Target, the archaeal CRISPR-associated endoribonuclease Cas2: MIKLYVVLAYDVQFNRTNIFKTFCRQYLTWVQNSVFEGELKPTQFTILKDTLEDMIIEGENVRIWAIEDKKMLQLTCIGDSTPEKSNFI

Starting nanobody, numbered sequentially along the chain: EVQLQASGGGLVQPGGSLRLSCAASGIISRLLQMSWYRQAPGKQREVVATIDSGGNLYYQDSVEGRFTISRDMAKNTVYLQMNSLKPEDTAVYFCNAEILRRKTVPYWGQGTQVTVSS

A model of the two together, with the target as the first chain:
């Protein structure tokens, strides 16, 4: 089964960030700010995209990067990349 | 059709308190969140407080610590408890509900006037 490695970032109104965070956490792992990442089946990825398209309003956006083999993606973390379990959006 | 009825506004002295209510009626299937907005004369409408379906809260910086948003799920009603009111809180307050149907659909109540003056 082919899985996609997904990185997702959203830019939404401040009072709407919690509904996006709650939804995205059902599919992906929170990284920092409004950024999420993780592996998804193609069917899950389609549901994620379609639901987010329905959730955003004028002036908001979501950027999604997807790659079939995450080994081709080099992650570099500079600074403390292990977030505490509180106060991160 | 979803309808929102806001109430509880009035005239109050600085330092006083008011409690706004917003009752929702109609078919409310996928409620994302409910918010209070306010608009002072000559100013843009701004969000004051939000509560989402999971109970997560948002407050504008200028009201945090003074205002409390809450929800009674049995009555489909959202409240805004406003304490330590200041003249700058004077505005028309509007309740808003965001419901996910095929797209996010906003519903607005009629405004209720809050006036804070000596």
């Amino acid at each position: 089964m082919i899985k996609l490695y997904v990185v997702l970032a959203y830019d939404v109104q401040f009072n709407r960030t919690n509904i996006f965070k709650t939804f995205c956490r059902q599919y992906l792992t929170w990284v920092q700010n409004s950024v999420f990442e993780g592996e998804l089946k193609p069917t899950q990825f389609t549901i994620l995209k379609d639901t987010l398209e329905d959730m955003i309003i004028e002036g908001e956006n979501v950027r999604i990067w997807a790659i079939e083999d995450k080994k081709m993606l080099q992650l570099t973390c500079i600074g403390d990349s292990t977030p505490e379990k509180s106060n991160f959006i | 059709e979803v309808q929102l009825q806001a109430s509880g506004g009035g005239l109050v002295q600085p330092g006083g308190s008011l409690r706004l209510s917003c009752a929702a009626s109609g078919i409310i299937s996928r409620l994302l969140q409910m918010s209070w907005y306010r608009q002072a004369p000559g100013k843009q409408r701004e969000v004051v407080a939000t509560i989402d379906s999971g109970g997560n809260l948002y407050y504008q910086d200028s009201v945090e610590g003074r205002f409390t948003i809450s929800r009674d799920m049995a009555k489909n009603t959202v409240y805004l408890q406003m304490n330590s009111l200041k003249p700058e809180d004077t505005a028309v307050y509007f309740c808003n509900a965001e419901i996910l149907r095929r797209k996010t659909v906003p519903y607005w109540g009629q405004g209720t006037q809050v006036t804070v003056s000596s």

The site on Cas2 has two patches. One runs from a polar loop around Asn15 and Arg16 into a helix bearing Asn18 and Ile19. The other includes helical Asp54 and Met55 and the loop residue Ile57. All three of the nanobody's binding loops reach the first patch, and CDR3 also covers the second.

Structures and outcomes here are computed, not measured, with binding judged by a prediction model's score for the interface. Each variant mutates the nanobody and is compared with the reference, the best design so far.

## Variant 1

What happens with aspartate 52 to tyrosine and glutamate 98 to lysine?

Result: The pair is predicted to diminish binding sharply. In the reference, CDR2's Asp52 rests on the target's Ile19, and CDR3's Glu98 forms a salt bridge with the target's Arg16. Lysine would put like charges together, a plausible cost, but the variant has no reliable pose to confirm it.

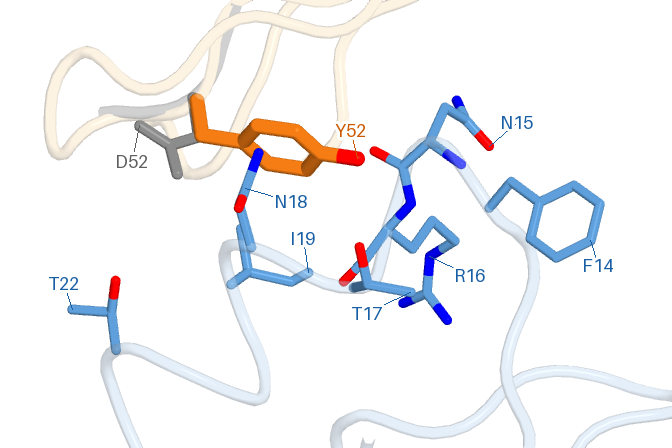
Aspartate 52 to tyrosine on the reference pose near Cas2's Asn18 and Ile19, with the old side chain gray, the new one orange and the target blue. Dashes in these pictures mark polar contacts in a single prediction; the text follows the consensus of the predictions, so the two can differ.

## Variant 2

How do leucine 32 to proline, aspartate 52 to asparagine and arginine 102 to leucine fare?

Result: They are far inferior by the score. Leu32 in CDR1 and Asp52 both lie against the target's Ile19, while Arg102 only grazes its Asp54. Proline may distort CDR1, though the model cannot place this variant with confidence.

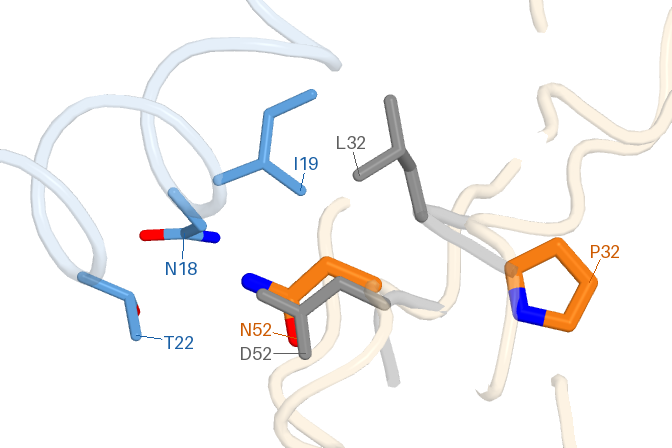
Mutations at 32 and 52 on the reference pose, near Cas2's Ile19.

## Variant 3

What about aspartate 52 to glutamate and tyrosine 58 to aspartate, both in CDR2?

Result: Predicted binding falls steeply, and no dependable pose emerges. Tyr58 normally lies against the target's Phe14 and Asn15. A small, charged aspartate probably cannot replace that broad ring, and the longer acid at 52 may add to the cost.

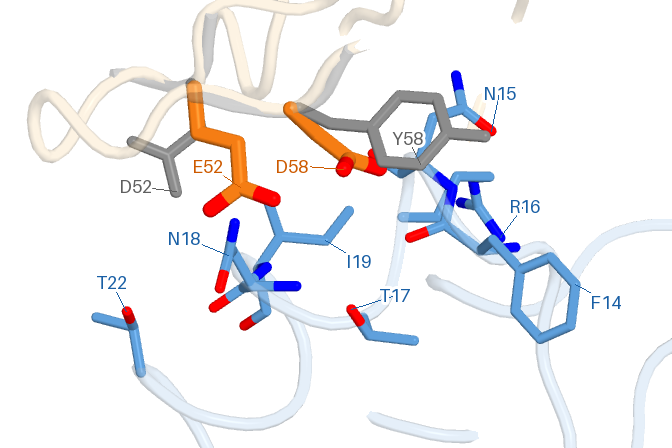
Mutations at 52 and 58 on the reference pose, near Cas2's Phe14, Asn15 and Ile19.

## Variant 4

How does aspartate 52 to asparagine do alongside arginine 102 to histidine?

Result: This variant scores far below the reference. Asparagine keeps aspartate's shape beside the target's Ile19, and Arg102 has little contact to lose. Both mutations remove a full charge, but the contacts do not explain why the pose becomes uncertain.

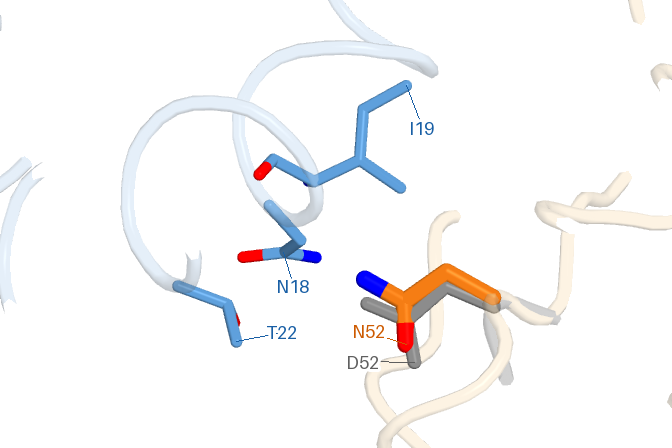
Aspartate 52 to asparagine on the reference pose, near Cas2's Asn18 and Ile19.

## Variant 5

What follows from leucine 57 to isoleucine, glutamate 98 to aspartate and arginine 102 to tyrosine?

Result: A large loss of binding is predicted, with no settled pose. The nanobody's Leu57 and Arg102 only brush the target. Aspartate keeps the charge at 98 but is one carbon shorter, so it may struggle to reach the target's Arg16.

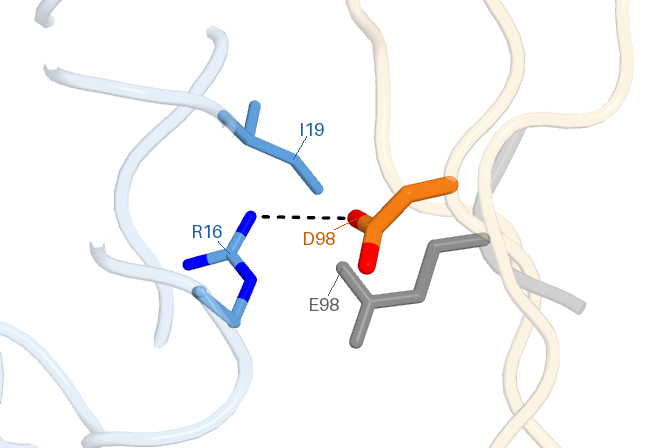
Glutamate 98 to aspartate, with Cas2's Arg16 and Ile19.

## Variant 6

How does CDR2 take threonine 50 to serine, asparagine 56 to arginine and leucine 57 to arginine?

Result: The trio is much inferior by the score. Thr50 hydrogen-bonds to the target's Asn15, and Asn56 rests on its Asn18. Serine keeps a hydroxyl, so two long, positive neighbors may be the larger disturbance, although no trustworthy pose shows this.

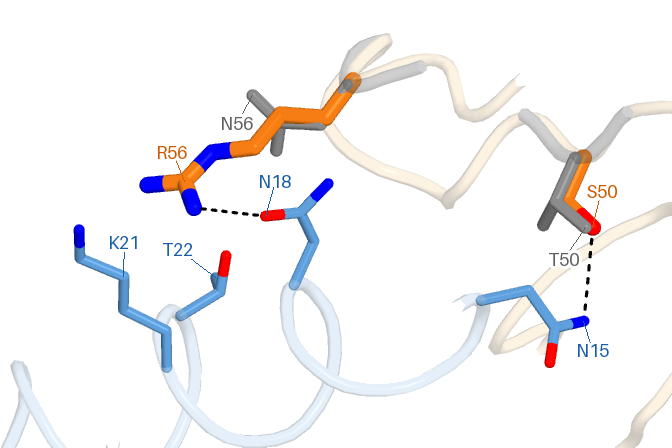
Mutations at 50 and 56, with Cas2's Asn15, Asn18 and Lys21.

## Variant 7

What do threonine 50 to glutamine and threonine 104 to serine do?

Result: They are predicted to diminish binding, and the pose is uncertain. Thr104 in CDR3 hydrogen-bonds to the backbone of the target's Asp54 and Met55 and leans on its Ile57. Serine lacks a methyl group that may support this fit, while glutamine could crowd the target's Asn15.

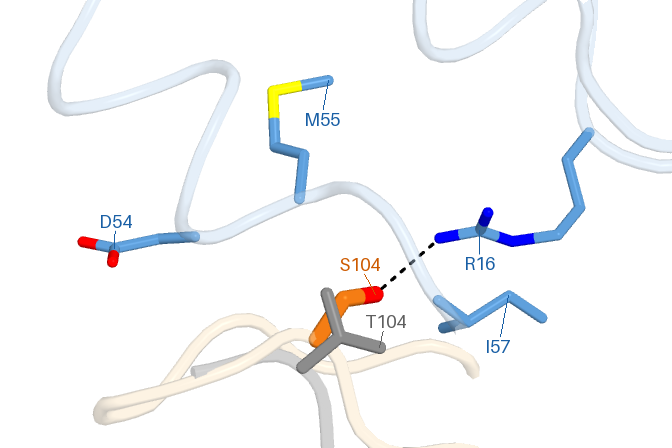
Threonine 104 to serine, with Cas2's Asp54, Met55 and Ile57.

## Variant 8

Where do arginine 30 to proline and glutamate 98 to glutamine leave the design?

Result: It lands far behind by the score, without a credible pose. Arg30 has no lasting target contact, but proline could reshape CDR1. Glutamine gives up the salt bridge to the target's Arg16 while remaining able to hydrogen-bond. The two effects cannot be separated here.

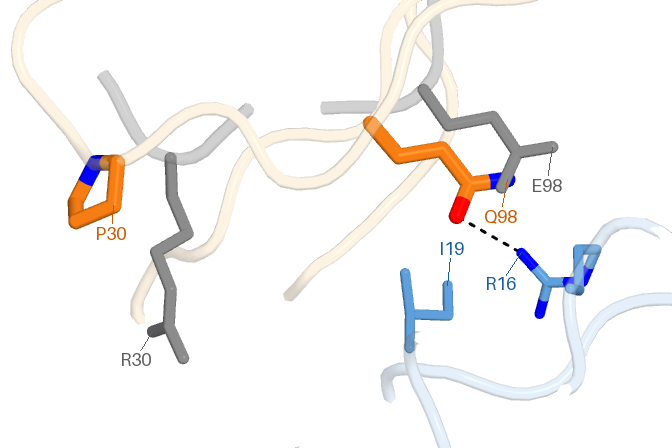
Mutations at 30 and 98, with Cas2's Arg16 and Ile19.

## Variant 9

What comes of glutamine 33 to leucine and tyrosine 59 to tryptophan?

Result: The pair is predicted to boost binding, and both mutations are carried forward. Gln33 in CDR1 had hydrogen-bonded to the backbone of the target's Asn15 and pressed against its Arg16 and Ile19. Leucine only brushes Asn15 and Arg16, while Trp59 makes a faint new contact with the target's Phe14.

The gain may be indirect, since the nanobody's Tyr58 now hydrogen-bonds to both the side chain and backbone of the target's Asn18. That could outweigh the packing that its Val47 and Glu98 lose.

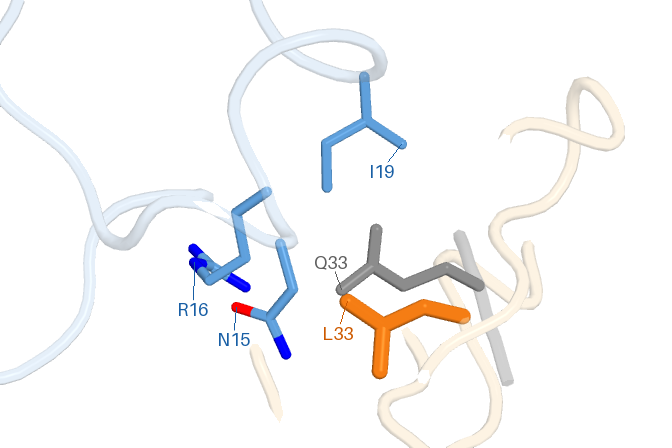
Glutamine 33 to leucine, with Cas2's Asn15, Arg16 and Ile19.

## Variant 10

How do leucine 32 to phenylalanine, tyrosine 58 to isoleucine and leucine 100 to isoleucine compare?

Result: Modelled binding drops heavily, and no firm pose remains. Isoleucine at 58 can supply neither tyrosine's ring nor its hydroxyl near the target's Asn18. The other mutations reshape side chains that rest on the target's Ile19 (Leu32) and Asp54 and Met55 (Leu100), so any of the three could contribute.

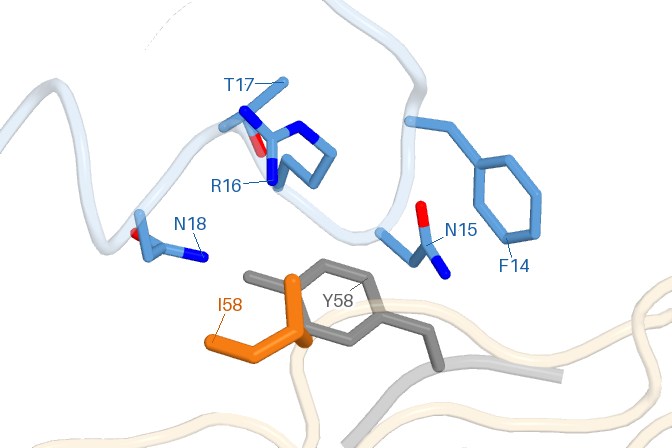
Tyrosine 58 to isoleucine on the reference pose, near Cas2's Phe14, Asn15 and Asn18.

## Variant 11

What is the effect of leucine 100 to tryptophan and lysine 103 to arginine in CDR3?

Result: This variant is superior by the score and becomes the reference. Trp100 covers the target's Asp54 and Met55 as leucine did, probably with more surface. Lys103 had hydrogen-bonded to the backbone of the target's Glu53, whereas arginine lies against Asp54, where positive charge should be welcome.

Elsewhere, the nanobody's Tyr37 gains a hydrogen bond to the target's Gln13, and Glu98 packs against Arg16 again. Leu32 leaves Ile19, and Thr104 loses one of its bonds to Asp54. Neither mutation can take sole credit.

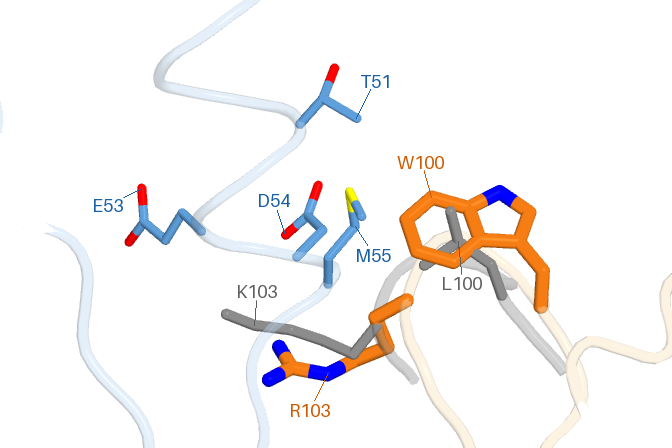
Mutations at 100 and 103, with Cas2's Glu53, Asp54 and Met55.

## Variant 12

What if the mutations are leucine 33 to tryptophan, aspartate 52 to tryptophan and glutamate 98 to glutamine?

Result: They are predicted to diminish binding greatly, leaving the pose unresolved. Leu33 and Asp52 both touch the target's Ile19 in the current reference, and two bulky rings may not fit there. The salt bridge to its Arg16 is also forfeited.

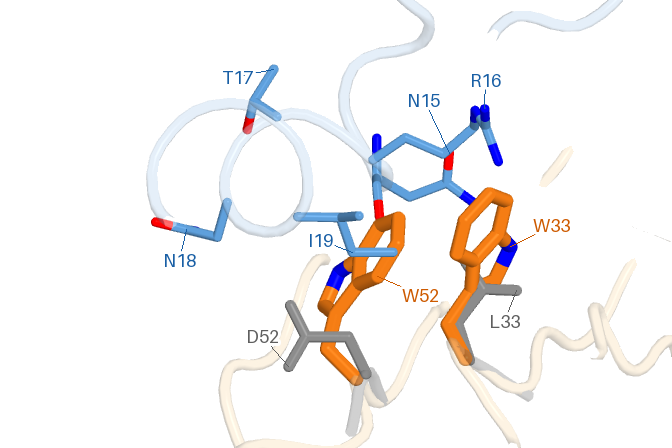
Tryptophans at 33 and 52 on the reference pose, near Cas2's Arg16 and Ile19.

## Variant 13

How do threonine 50 to tyrosine and arginine 102 to asparagine perform?

Result: By the score, they are markedly inferior. Thr50 sits against the target's Asn15 and hydrogen-bonds to it, likely leaving little room for a ring. Arg102's contact is marginal. Crowding remains a guess, as the model finds no convincing pose.

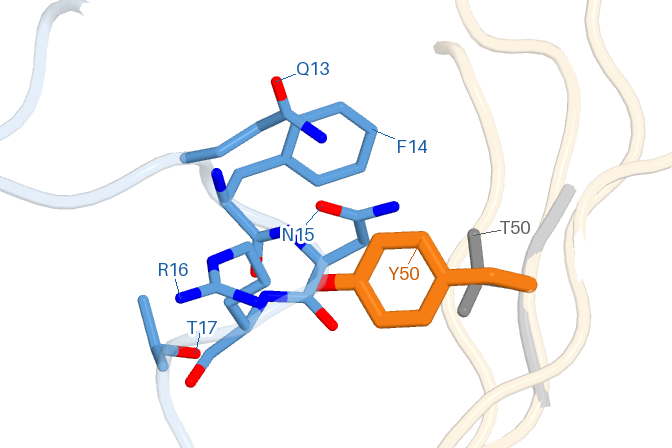
Threonine 50 to tyrosine on the reference pose, near Cas2's Phe14 and Asn15.

## Variant 14

What happens with serine 35 to methionine, asparagine 56 to histidine and threonine 104 to methionine?

Result: Predicted binding is much weaker, with no reliable pose. Ser35 hydrogen-bonds to the target's Asn15, Asn56 meets its Asn18, and Thr104 holds the second patch. All three grow and two lose a hydroxyl, which may disturb both patches at once.

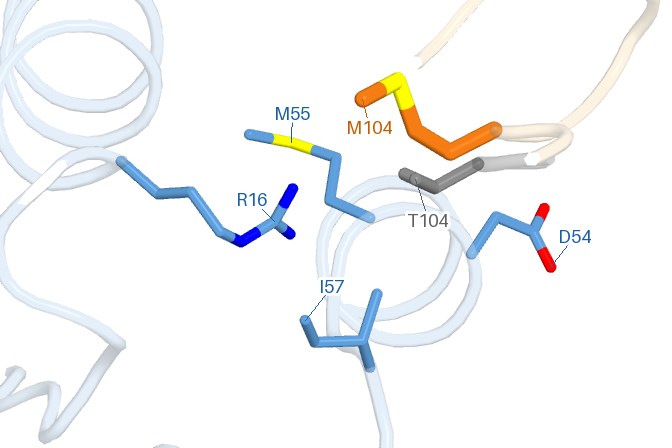
Threonine 104 to methionine on the reference pose, near Cas2's Asp54, Met55 and Ile57.

## Variant 15

What about threonine 50 to proline, tyrosine 58 to phenylalanine and tryptophan 59 to serine?

Result: The score puts this variant far below the reference, and its placement is uncertain. Phenylalanine keeps the ring at 58 but lacks the hydroxyl for bonding to the target's Asn18. Proline may disrupt the strand beside its Asn15, and serine probably gives up the light touch on its Phe14.

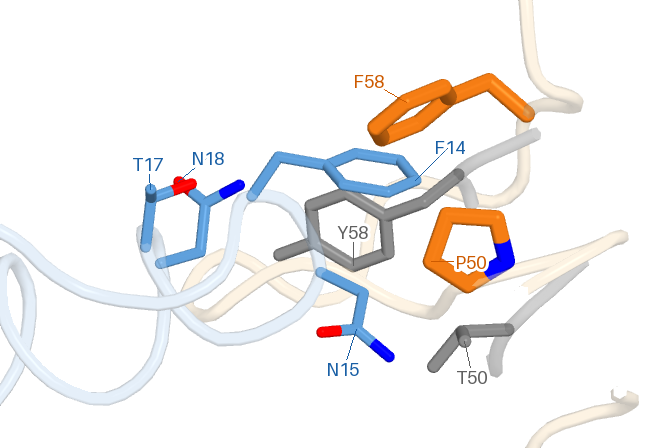
Mutations at 50 and 58 on the reference pose, near Cas2's Phe14, Asn15 and Asn18.

## Variant 16

How does CDR1 respond to leucine 33 to isoleucine and serine 35 to lysine?

Result: A steep decline in binding is predicted. Isoleucine shifts the branch point of a side chain resting on the target's Ile19. Lysine puts a long, charged chain where a small hydroxyl bonds to its Asn15. That seems the harsher change, but there is no dependable pose to check.

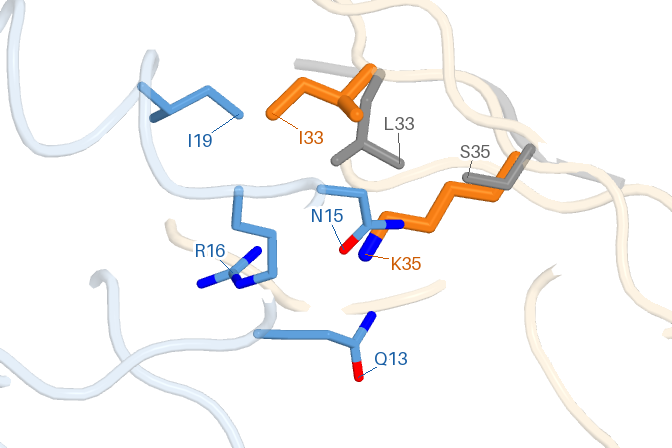
Mutations at 33 and 35 on the reference pose, near Cas2's Asn15, Arg16 and Ile19.

## Variant 17

What do leucine 33 to phenylalanine, arginine 103 to serine and threonine 104 to tyrosine bring?

Result: The combination is far inferior by the score, with no clear pose. Serine would give up arginine's reach and charge beside the target's Asp54. The new rings may also crowd its Ile19 and Ile57, where Leu33 and Thr104 already make contact.

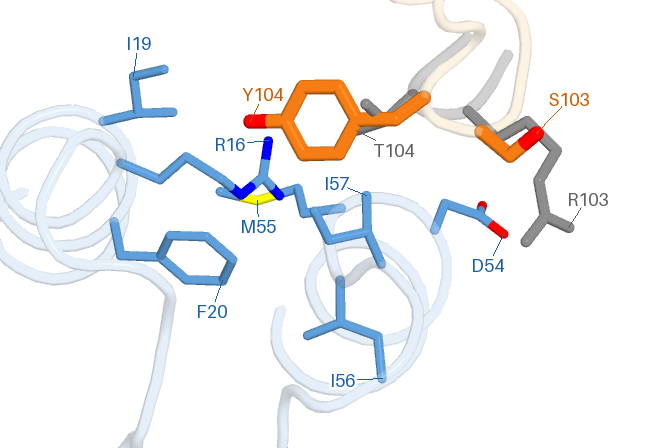
Mutations at 103 and 104 on the reference pose, near Cas2's Asp54, Met55 and Ile57.

## Variant 18

How do threonine 50 to glycine, glutamate 98 to glutamine and proline 106 to glutamine fare?

Result: Together they are predicted to boost binding, and all three join the reference. Gly50 gives up threonine's contacts with the target's Asn15, Gln98 trades the salt bridge to Arg16 for a hydrogen bond, and Gln106 newly grazes the target's Ile57. The nanobody's Leu33 shifts from Ile19 onto Asn15 and Arg16, and its Val47 gains contact with Gln13.

Removing the side chain at 50 may let the target's loop settle in, though no variant isolates this. Gln98 also appears in variants 8 and 12, so their losses may owe more to the accompanying mutations.

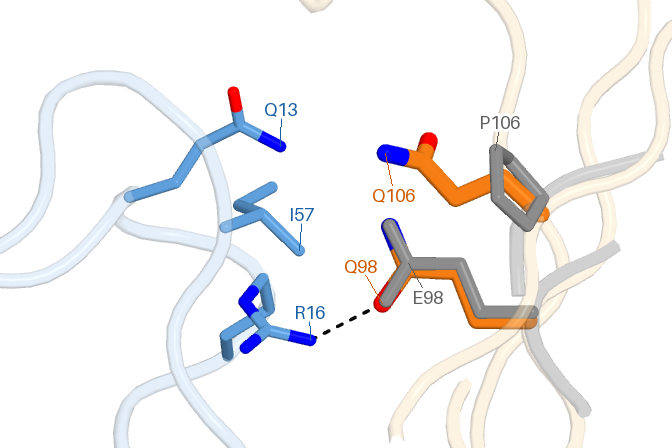
Glutamines at 98 and 106, with Cas2's Arg16 and Ile57.

## Variant 19

What follows from tyrosine 58 to glutamine and threonine 104 to methionine?

Result: The pair is predicted to diminish binding. Gln58 still meets the target's Phe14 and Asn15 but loses both packing and hydrogen bonding with Asn18. Met104 keeps the backbone-to-backbone bond with the target's Asp54 and rests on Met55, yet loses the bond to Met55's backbone and the contact with Ile57. Leu33 also slips from Arg16 to Ile19. The losses at either patch could explain the decline.

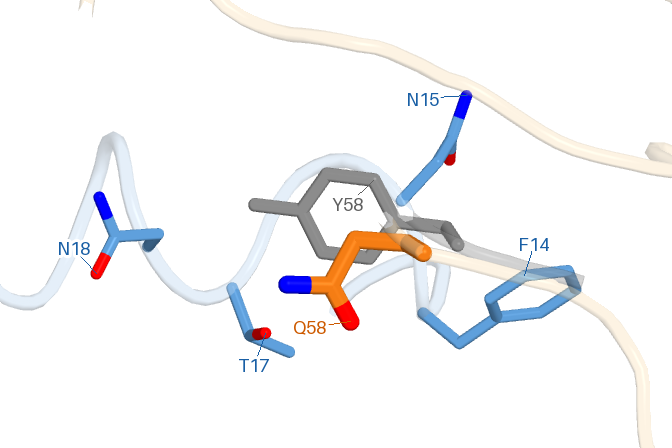
Tyrosine 58 to glutamine, with Cas2's Phe14, Asn15 and Asn18.

## What Cas2 asks of a binder

The best design is variant 18, far superior to the start by the score and with a confidently predicted interface. It carries Leu33, Gly50, Trp59, Gln98, Trp100, Arg103 and Gln106.

Its sequence: EVQLQASGGGLVQPGGSLRLSCAASGIISRLLLMSWYRQAPGKQREVVAGIDSGGNLYWQDSVEGRFTISRDMAKNTVYLQMNSLKPEDTAVYFCNAQIWRRRTVQYWGQGTQVTVSS

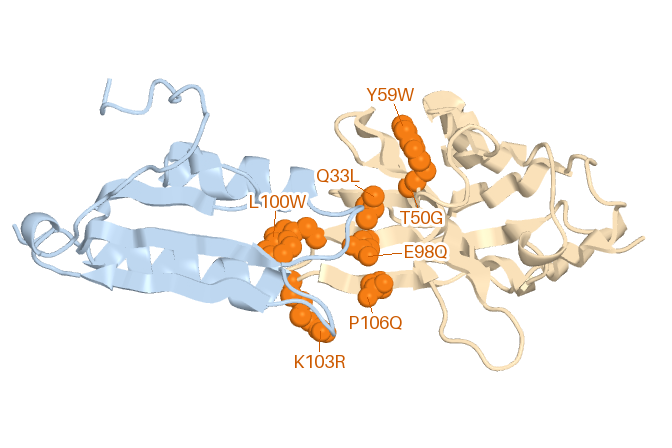
The final complex, with Cas2 pale blue, the nanobody pale orange and the mutated side chains as orange spheres.

At the first patch, the predictions favor polar partners surrounded by modest hydrophobic packing. The nanobody's Ser35 hydrogen-bonds to the target's Asn15, Tyr37 to Gln13 and Gln98 to Arg16, where a salt bridge appears optional. Leu33 and Val47 pack against the same loop, with glycine leaving room at 50. Tyrosine suits 58, spanning the target's Phe14, Asn15 and Asn18 and hydrogen-bonding to the last.

At the second patch, they favor a broad aromatic at 100 over the target's Thr51, Asp54 and Met55, with arginine at 103 beside Asp54. Compact, hydroxyl-bearing threonine at 104 bonds to the target's backbone and touches its Ile57.

The predictions argue against rings at 33, bulk at 35 or 50, proline in CDR1, and replacing Tyr58 or Thr104. Every variant altering Asp52, Asn56 or Arg102 also scores lower, though their contacts say little about why. Because mutations always come in groups here, these preferences for individual positions remain inferences.